# Nanobody variants against a PIN domain protein

The target was a PIN domain-containing protein from Bifidobacteriaceae.

Target sequence: MLSVFLDANVIYSITLTDVLLTLAEHDLFLPLWSPNVLQEAQEAASRTLPDAAQQAFRKRLIMMDQAFPESSIHVEESEWSQFDLPDPDDRHVLAAAAQGKADALATRNIKDFPQKLLDSFSIQVITPDDLLCVLLRRNPEATASAIRELIDSRHRPPINIPDFAKRLERSGATQFAAAIAHIRQPLGNHSYFDQ

Starting nanobody, numbered sequentially along the chain: EVQLVESGGGLVQPGGSLRLSCAASGFIIELRVMSWVRQAPGKGLEWIGRIDPVGATYYNPSLESLVTISRDNSKNTLYLQMNSLRAEDTATYYCARNPPLDGPVPDLDMDYWGQGTTVTVSS

A model of the two together, with the target as the first chain:
Amino acid sequence: MLSVFLDANVIYSITLTDVLLTLAEHDLFLPLWSPNVLQEAQEAASRTLPDAAQQAFRKRLIMMDQAFPESSIHVEESEWSQFDLPDPDDRHVLAAAAQGKADALATRNIKDFPQKLLDSFSIQVITPDDLLCVLLRRNPEATASAIRELIDSRHRPPINIPDFAKRLERSGATQFAAAIAHIRQPLGNHSYFDQ
Amino acid sequence: EVQLVESGGGLVQPGGSLRLSCAASGFIIELRVMSWVRQAPGKGLEWIGRIDPVGATYYNPSLESLVTISRDNSKNTLYLQMNSLRAEDTATYYCARNPPLDGPVPDLDMDYWGQGTTVTVSS
């Protein structure tokens, strides 16, 4: 099973994280994170969201840790001080991914993690979009079923597949959005009236 | 340590077919864009094509009818199938790994290269 460390900019995206954690609940990959990336995502939320939305986001992060207790990787600052990354504030990400023996590091900012450095830890830098497409290719039926289940669980407001695909597109998951836009609806009469 | 090792080159008659292999180690080939590149004697590098993590392939238009890129993820191995070979296809063929990107992949932007395998098309 592929293990993937999630950078804070992936965790901050509600749409990307909903999809990824739904796939993880179906055992399609092993998600990894650290208290440091969760805190980084919370700090980003505190700068951009109103107070009520900040509290909802904080509760969401707590629920993620509770649902996936084996996913949290703890590292100390002394463990990353020697890494030479473009942004020194990203060194904790690499340290946690390496400690967790992640196969891949999913990030929206590929440039922040030079692949030559990550090669020494056998970690592949990958976008969330490419990750989702790989998971779909490995297990097409299971991934499509999990996505339908996620969409069908949305009630406030309900969302359909085309609109969910648009949310994925806006989150940068352009290839995956195109792929799931063609997931077939169950056979039935309601699709006749949805035009 | 990242390594790319090409094999399967050799002498082939015009009109013949050949499959080249590239064994990858030190990374998961499925998670990367991978390319084939060739260099004819006394010529520059010519990009042949690439395969992305989702398995989509893209080819140099001048070679598209002659080549097929595939991979076996369980063997961590990339393949180049070549058909209807001509004397002008005589070259050293390289397997290469493209850098991770969040946009269009430049044809010859590679972060790791194999040593190459030589194909000679001759009667």

All structures and binding effects here are computed predictions, not measurements.

1. The E30→N/L31→F/P100→L mutations greatly loosened the nanobody's predicted hold. In the starting design, the first template, CDR1's E30 formed salt bridges with target R137 and R138, L31 nestled among target L2, Q124, I126 and V134, and CDR3's P100 met target Q115. The mutant could not be placed reliably, and no single mutation could be blamed.

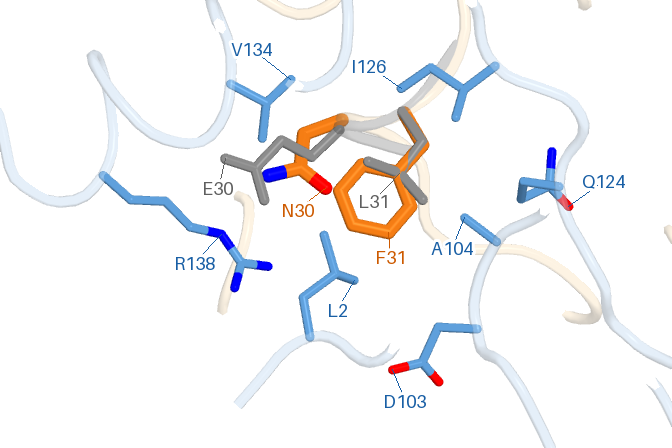
L31→F and E30→N overlaid on the template's pose, with old side chains gray, new ones orange and target residues, including I126, V134 and R138, blue. The close-ups each come from a single predicted structure, whose polar contacts are dashed; the text counts only contacts that most of the models share.

2. For R97→K/D111→L, predicted binding deteriorated sharply. In CDR3, R97 had formed a salt bridge with target D119, while D111 grazed target Q115. Lysine kept the positive charge, yet no dependable complex emerged, so arginine's shape, the aspartate or both may have mattered.

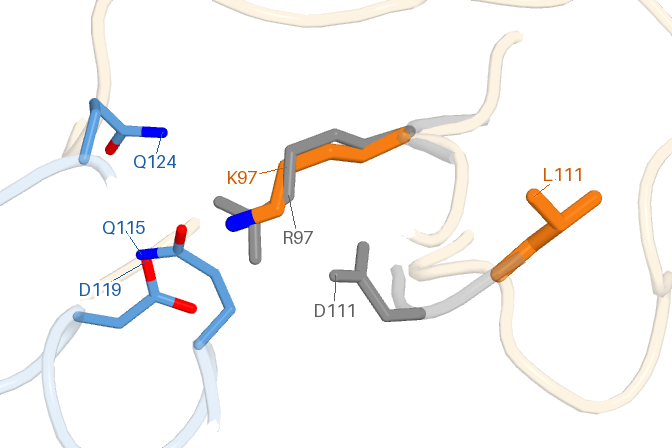
R97→K and D111→L on the template's pose, near target Q115 and D119.

3. With L31→W/P100→L installed, the nanobody was predicted to be a far inferior binder. Its position on the target became uncertain. Tryptophan may have overfilled the largely hydrophobic patch around L31, although the proline was also replaced.

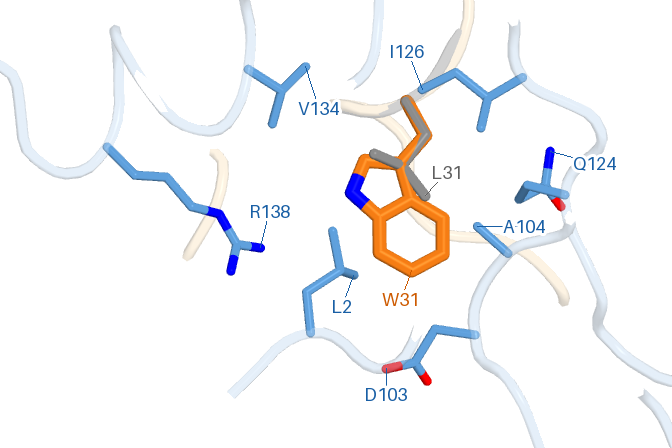
L31→W on the template's pose, among target L2, I126 and V134.

4. The G55→N/P100→M mutant was predicted to bind much worse. CDR2's G55 had only brushed target R137, and the mutant had no trustworthy fit. Glycine and proline both have unusual backbone preferences, so either replacement could have distorted a loop.

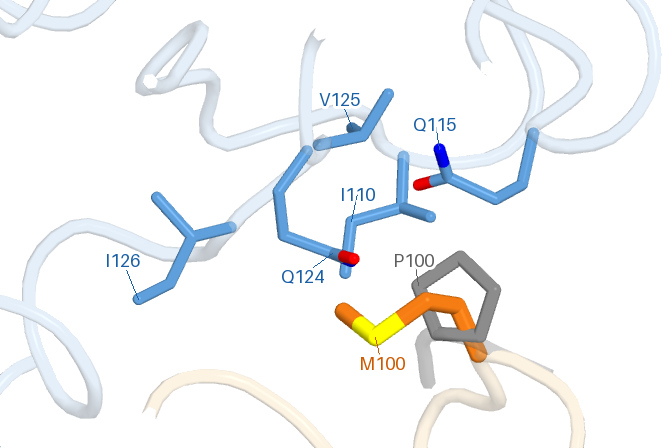
P100→M beside target I110, Q115 and V125.

5. The F27→L mutation tightened the predicted hold, and this mutant became the template. Leucine kept the CDR1 contact with target Q124, while neighboring I28 gained a backbone hydrogen bond to that residue. Nanobody R97 gained contact with target Q115, P100 traded target Q115 for V125, and R32 lost target Q124. The smaller side chain may have let the loops settle differently.

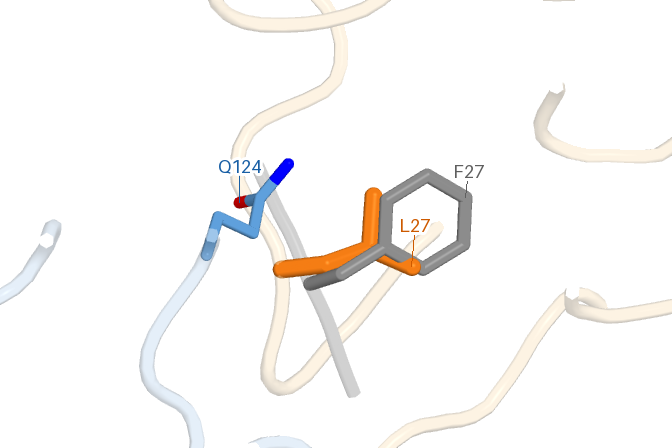
F27→L beside target Q124.

6. Relative to the new template, L27→T/P100→A made predicted binding deteriorate steeply. L27 had rested against target Q124, and P100 against target I110 and V125. The smaller replacements offered less nonpolar surface, which may explain why no convincing complex formed.

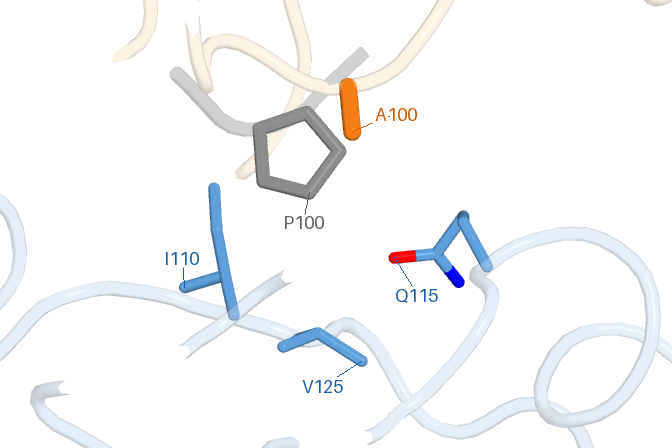
P100→A near target I110, Q115 and V125.

7. Carrying I28→K/D111→Y, the nanobody was a much poorer binder in the model. I28 had touched target D103 and hydrogen-bonded through its backbone to target Q124, while D111 lay against target Q115. The mutant's placement was too uncertain to show what the added charge and bulk did.

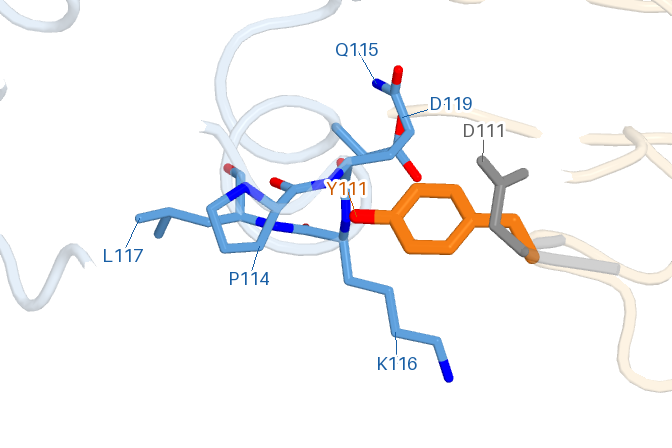
D111→Y on the template's pose, near target Q115, K116 and D119.

8. The R97→N/L101→F mutant was predicted to bind worse. In CDR3, L101 had only skimmed target I110 and T127, whereas R97 engaged target Q115 and D119. No reliable structure resulted, but neutral asparagine could not have kept the salt bridge.

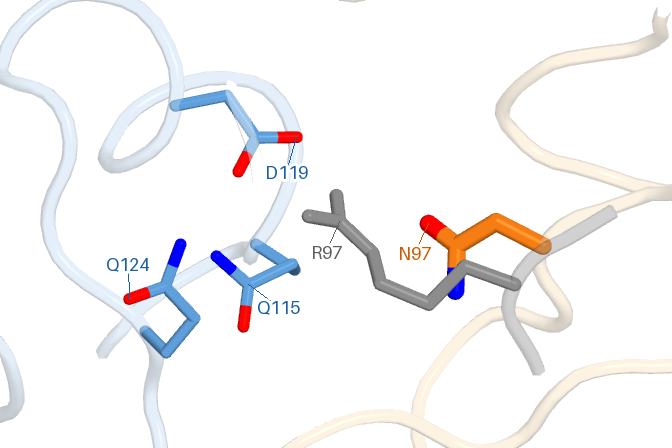
R97→N near target Q115 and D119.

9. The L27→H/V54→I/R97→H mutations left the computed hold far looser. CDR2's V54 had contacted target C133 and made a backbone hydrogen bond to target R137. The new contacts were unresolved, though a short, mostly neutral histidine at 97 was probably a poor partner for target D119.

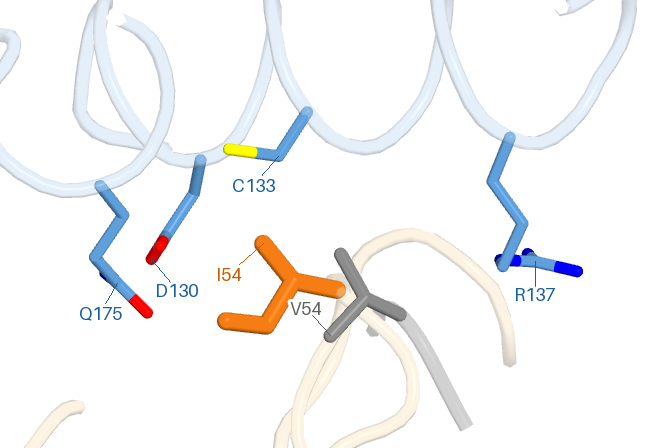
V54→I near target C133, R137 and Q175.

10. For L27→F/R32→Q/L101→T, predicted binding improved greatly, making this the template. The restored F27 still met target Q124, and T101, like the leucine, skimmed target I110 and T127. In CDR1, R32's hydrogen bond to target Q115 gave way to glancing contacts from Q32. Nanobody D111 and Y112 now leaned on target K116, R97 and D111 eased off target Q115, and P100 traded target V125 for Q115. CDR3 may have seated better, but no mutation could take sole credit.

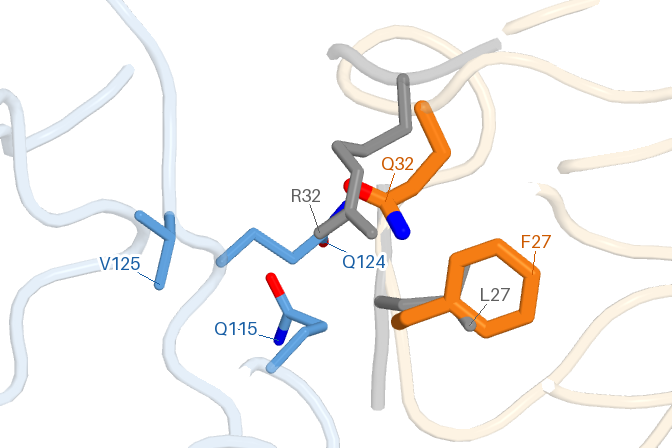
R32→Q and L27→F near target Q115, Q124 and V125.

11. With I28→S installed, the nanobody was a roughly equivalent binder by prediction, and the template kept isoleucine. Serine lost the contact with target D103 but retained the hydrogen bond to target Q124, suggesting that the backbone mattered more here than the side chain.

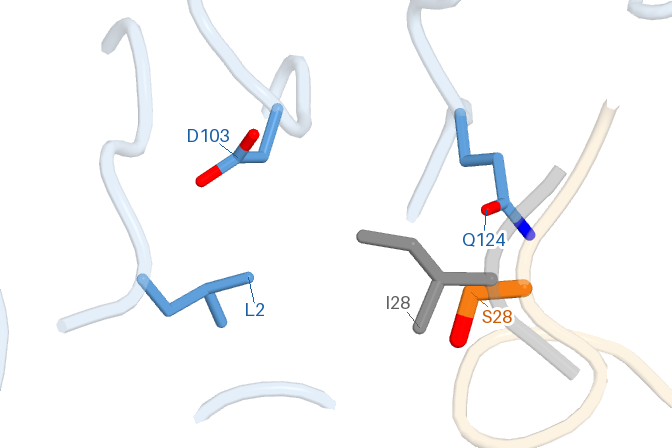
I28→S near target L2, D103 and Q124.

12. The R97→T/Y112→F mutant was expected to bind far worse. Its arrangement on the target was unclear. Phenylalanine preserved the ring of Y112, which had contacted target K116, so losing R97's salt bridge to target D119 seemed the likelier cause, though it was not tested alone.

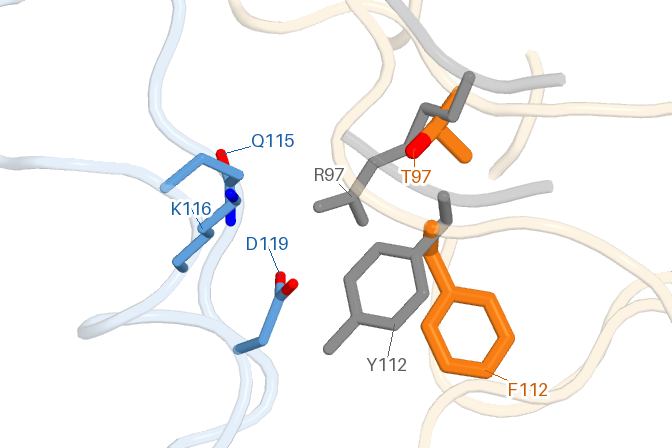
Y112→F and R97→T near target Q115, K116 and D119.

13. The G26→Q/F27→Q mutations loosened the predicted hold. G26 had lacked a steady partner, and Q26 merely brushed target S122, while Q27 made less contact with target Q124 than the ring had. Nanobody I28 lost its backbone hydrogen bond, and Y112 lost target K116. A hydrophobic residue at 27 may have helped align CDR1 with the target's strand.

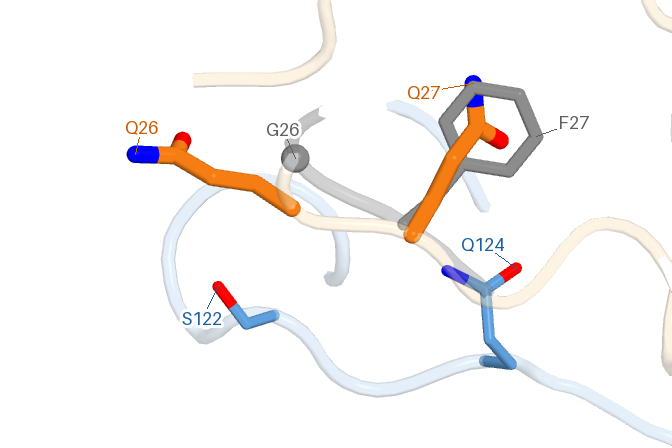
F27→Q and G26→Q beside target S122 and Q124.

14. For L31→F/P100→E/D102→A, modeled binding deteriorated severely. CDR3's D102 had only grazed target R108 and I110, whereas L31 occupied the hydrophobic patch and P100 met target I110 and Q115. Crowding at 31 or a less rigid CDR3 was plausible, but no reliable complex was available to check.

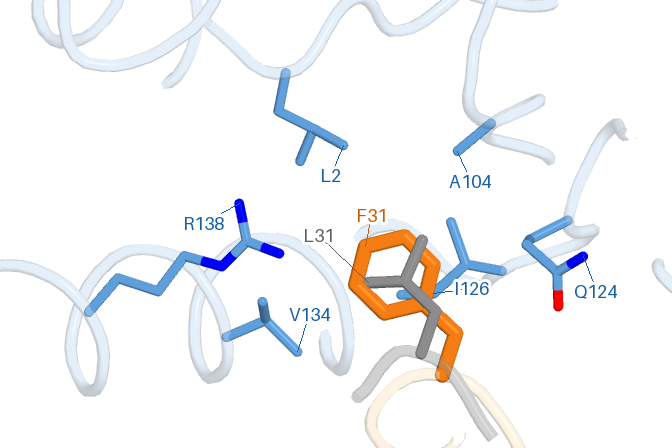
L31→F among target L2, Q124, I126 and V134.

15. With P53→V/R97→H/D111→W, the nanobody was predicted to be a far weaker binder. CDR2's P53 had rested on target D130, R97 had paired with target D119, and D111 had met target K116. Disturbing two loops together may explain why the mutant found no clear fit.

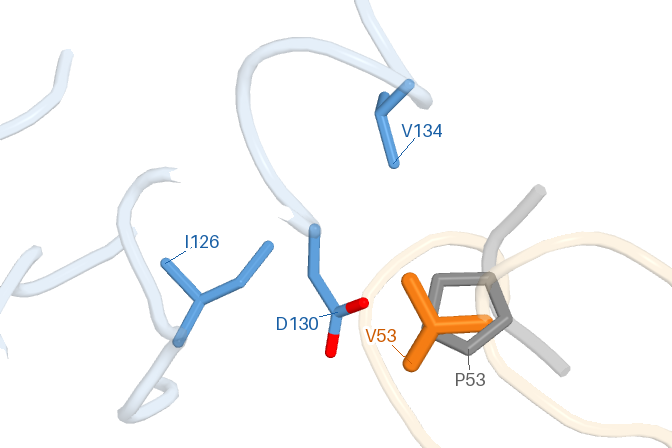
P53→V near target I126, D130 and V134.

16. The D52→I/V54→S mutant bound better in the prediction and became the template. In CDR2, serine kept valine's contact with target C133 and added a hydrogen bond to target Q175, which residue 52 only grazed before and after. Nanobody P100 also regained target V125. The new hydrogen bond offered a plausible explanation, although removing the charge at 52 may have contributed.

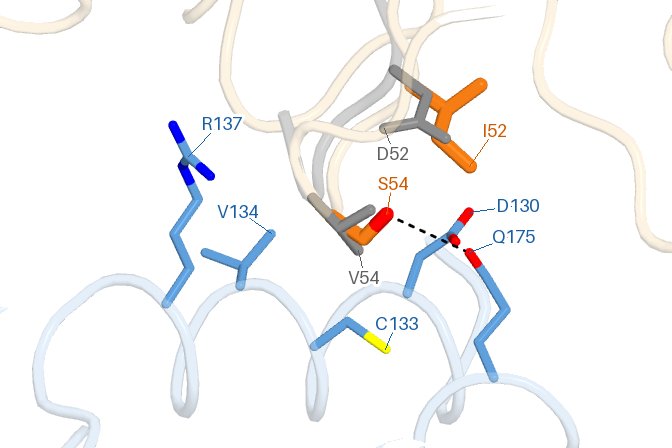
V54→S and D52→I near target D130, C133 and Q175.

17. The E30→N/D102→G/L108→F mutations made the predicted hold much looser. E30 had lain against target V134 and formed a salt bridge with target R138, but N30 scarcely reached either. In CDR3, residue 102 stayed peripheral and 108 still had no steady contact, while CDR1's Q32 switched its hydrogen bond from target Q115 to Q124. The lost charge pair was the most evident suspect.

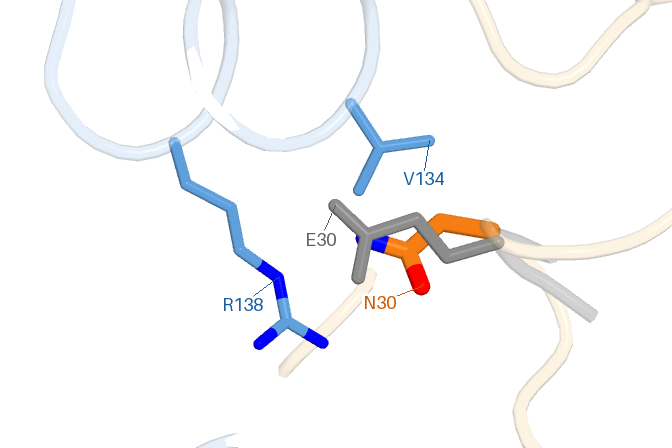
E30→N beside target V134 and R138.

18. For E30→R/Q32→H/G55→E, predicted binding fell far below the template's. Arginine put a positive charge where E30 had paired with target R138, and histidine replaced a hydrogen-bond partner of target Q115. Repulsion was a reasonable guess, but the mutant could not be positioned with confidence.

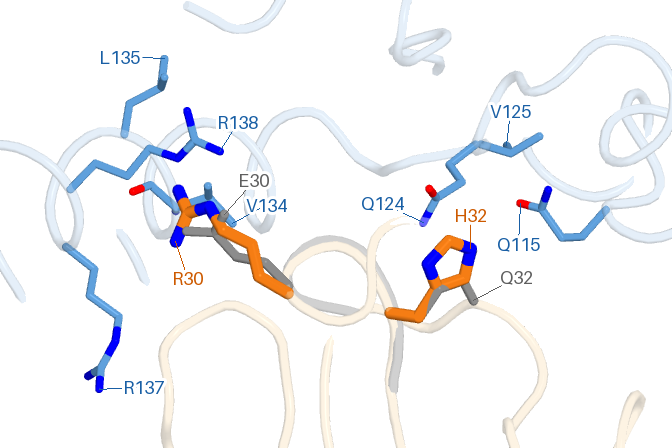
Q32→H and E30→R on the template's pose, near target Q115, R137 and R138.

The best design overall was mutant 16, which differed from the start by R32→Q/D52→I/V54→S/L101→T. It was predicted to bind far better than the start, with a confidently modeled interface.

Final sequence: EVQLVESGGGLVQPGGSLRLSCAASGFIIELQVMSWVRQAPGKGLEWIGRIIPSGATYYNPSLESLVTISRDNSKNTLYLQMNSLRAEDTATYYCARNPPTDGPVPDLDMDYWGQGTTVTVSS

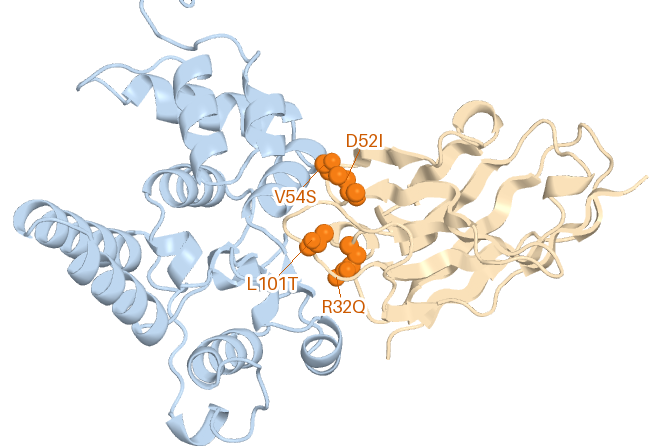
The final complex, with the target pale blue, the nanobody pale orange and side chains that differ from the start as orange spheres.

For this target, the predictions favored a hydrophobic contact supported by two charge pairs: nanobody L31 against target L2, I126 and V134, E30 with target R138, and R97 with target D119. They also favored phenylalanine or leucine at nanobody position 27 and a backbone hydrogen bond from 28, both at target Q124. Prolines at 53 and 100 were retained, as were D111 and Y112 against target K116. Glutamine at 32 with threonine at 101, and isoleucine at 52 with a small hydrogen-bonding serine at 54, were favored as combinations.

The predictions argued against aromatic bulk at 31, a neutral or positive residue at 30, a polar residue at 27, and replacing R97, P100 or D111. Each of those warnings came from mutants carrying several mutations, so the cost of any one remained an inference.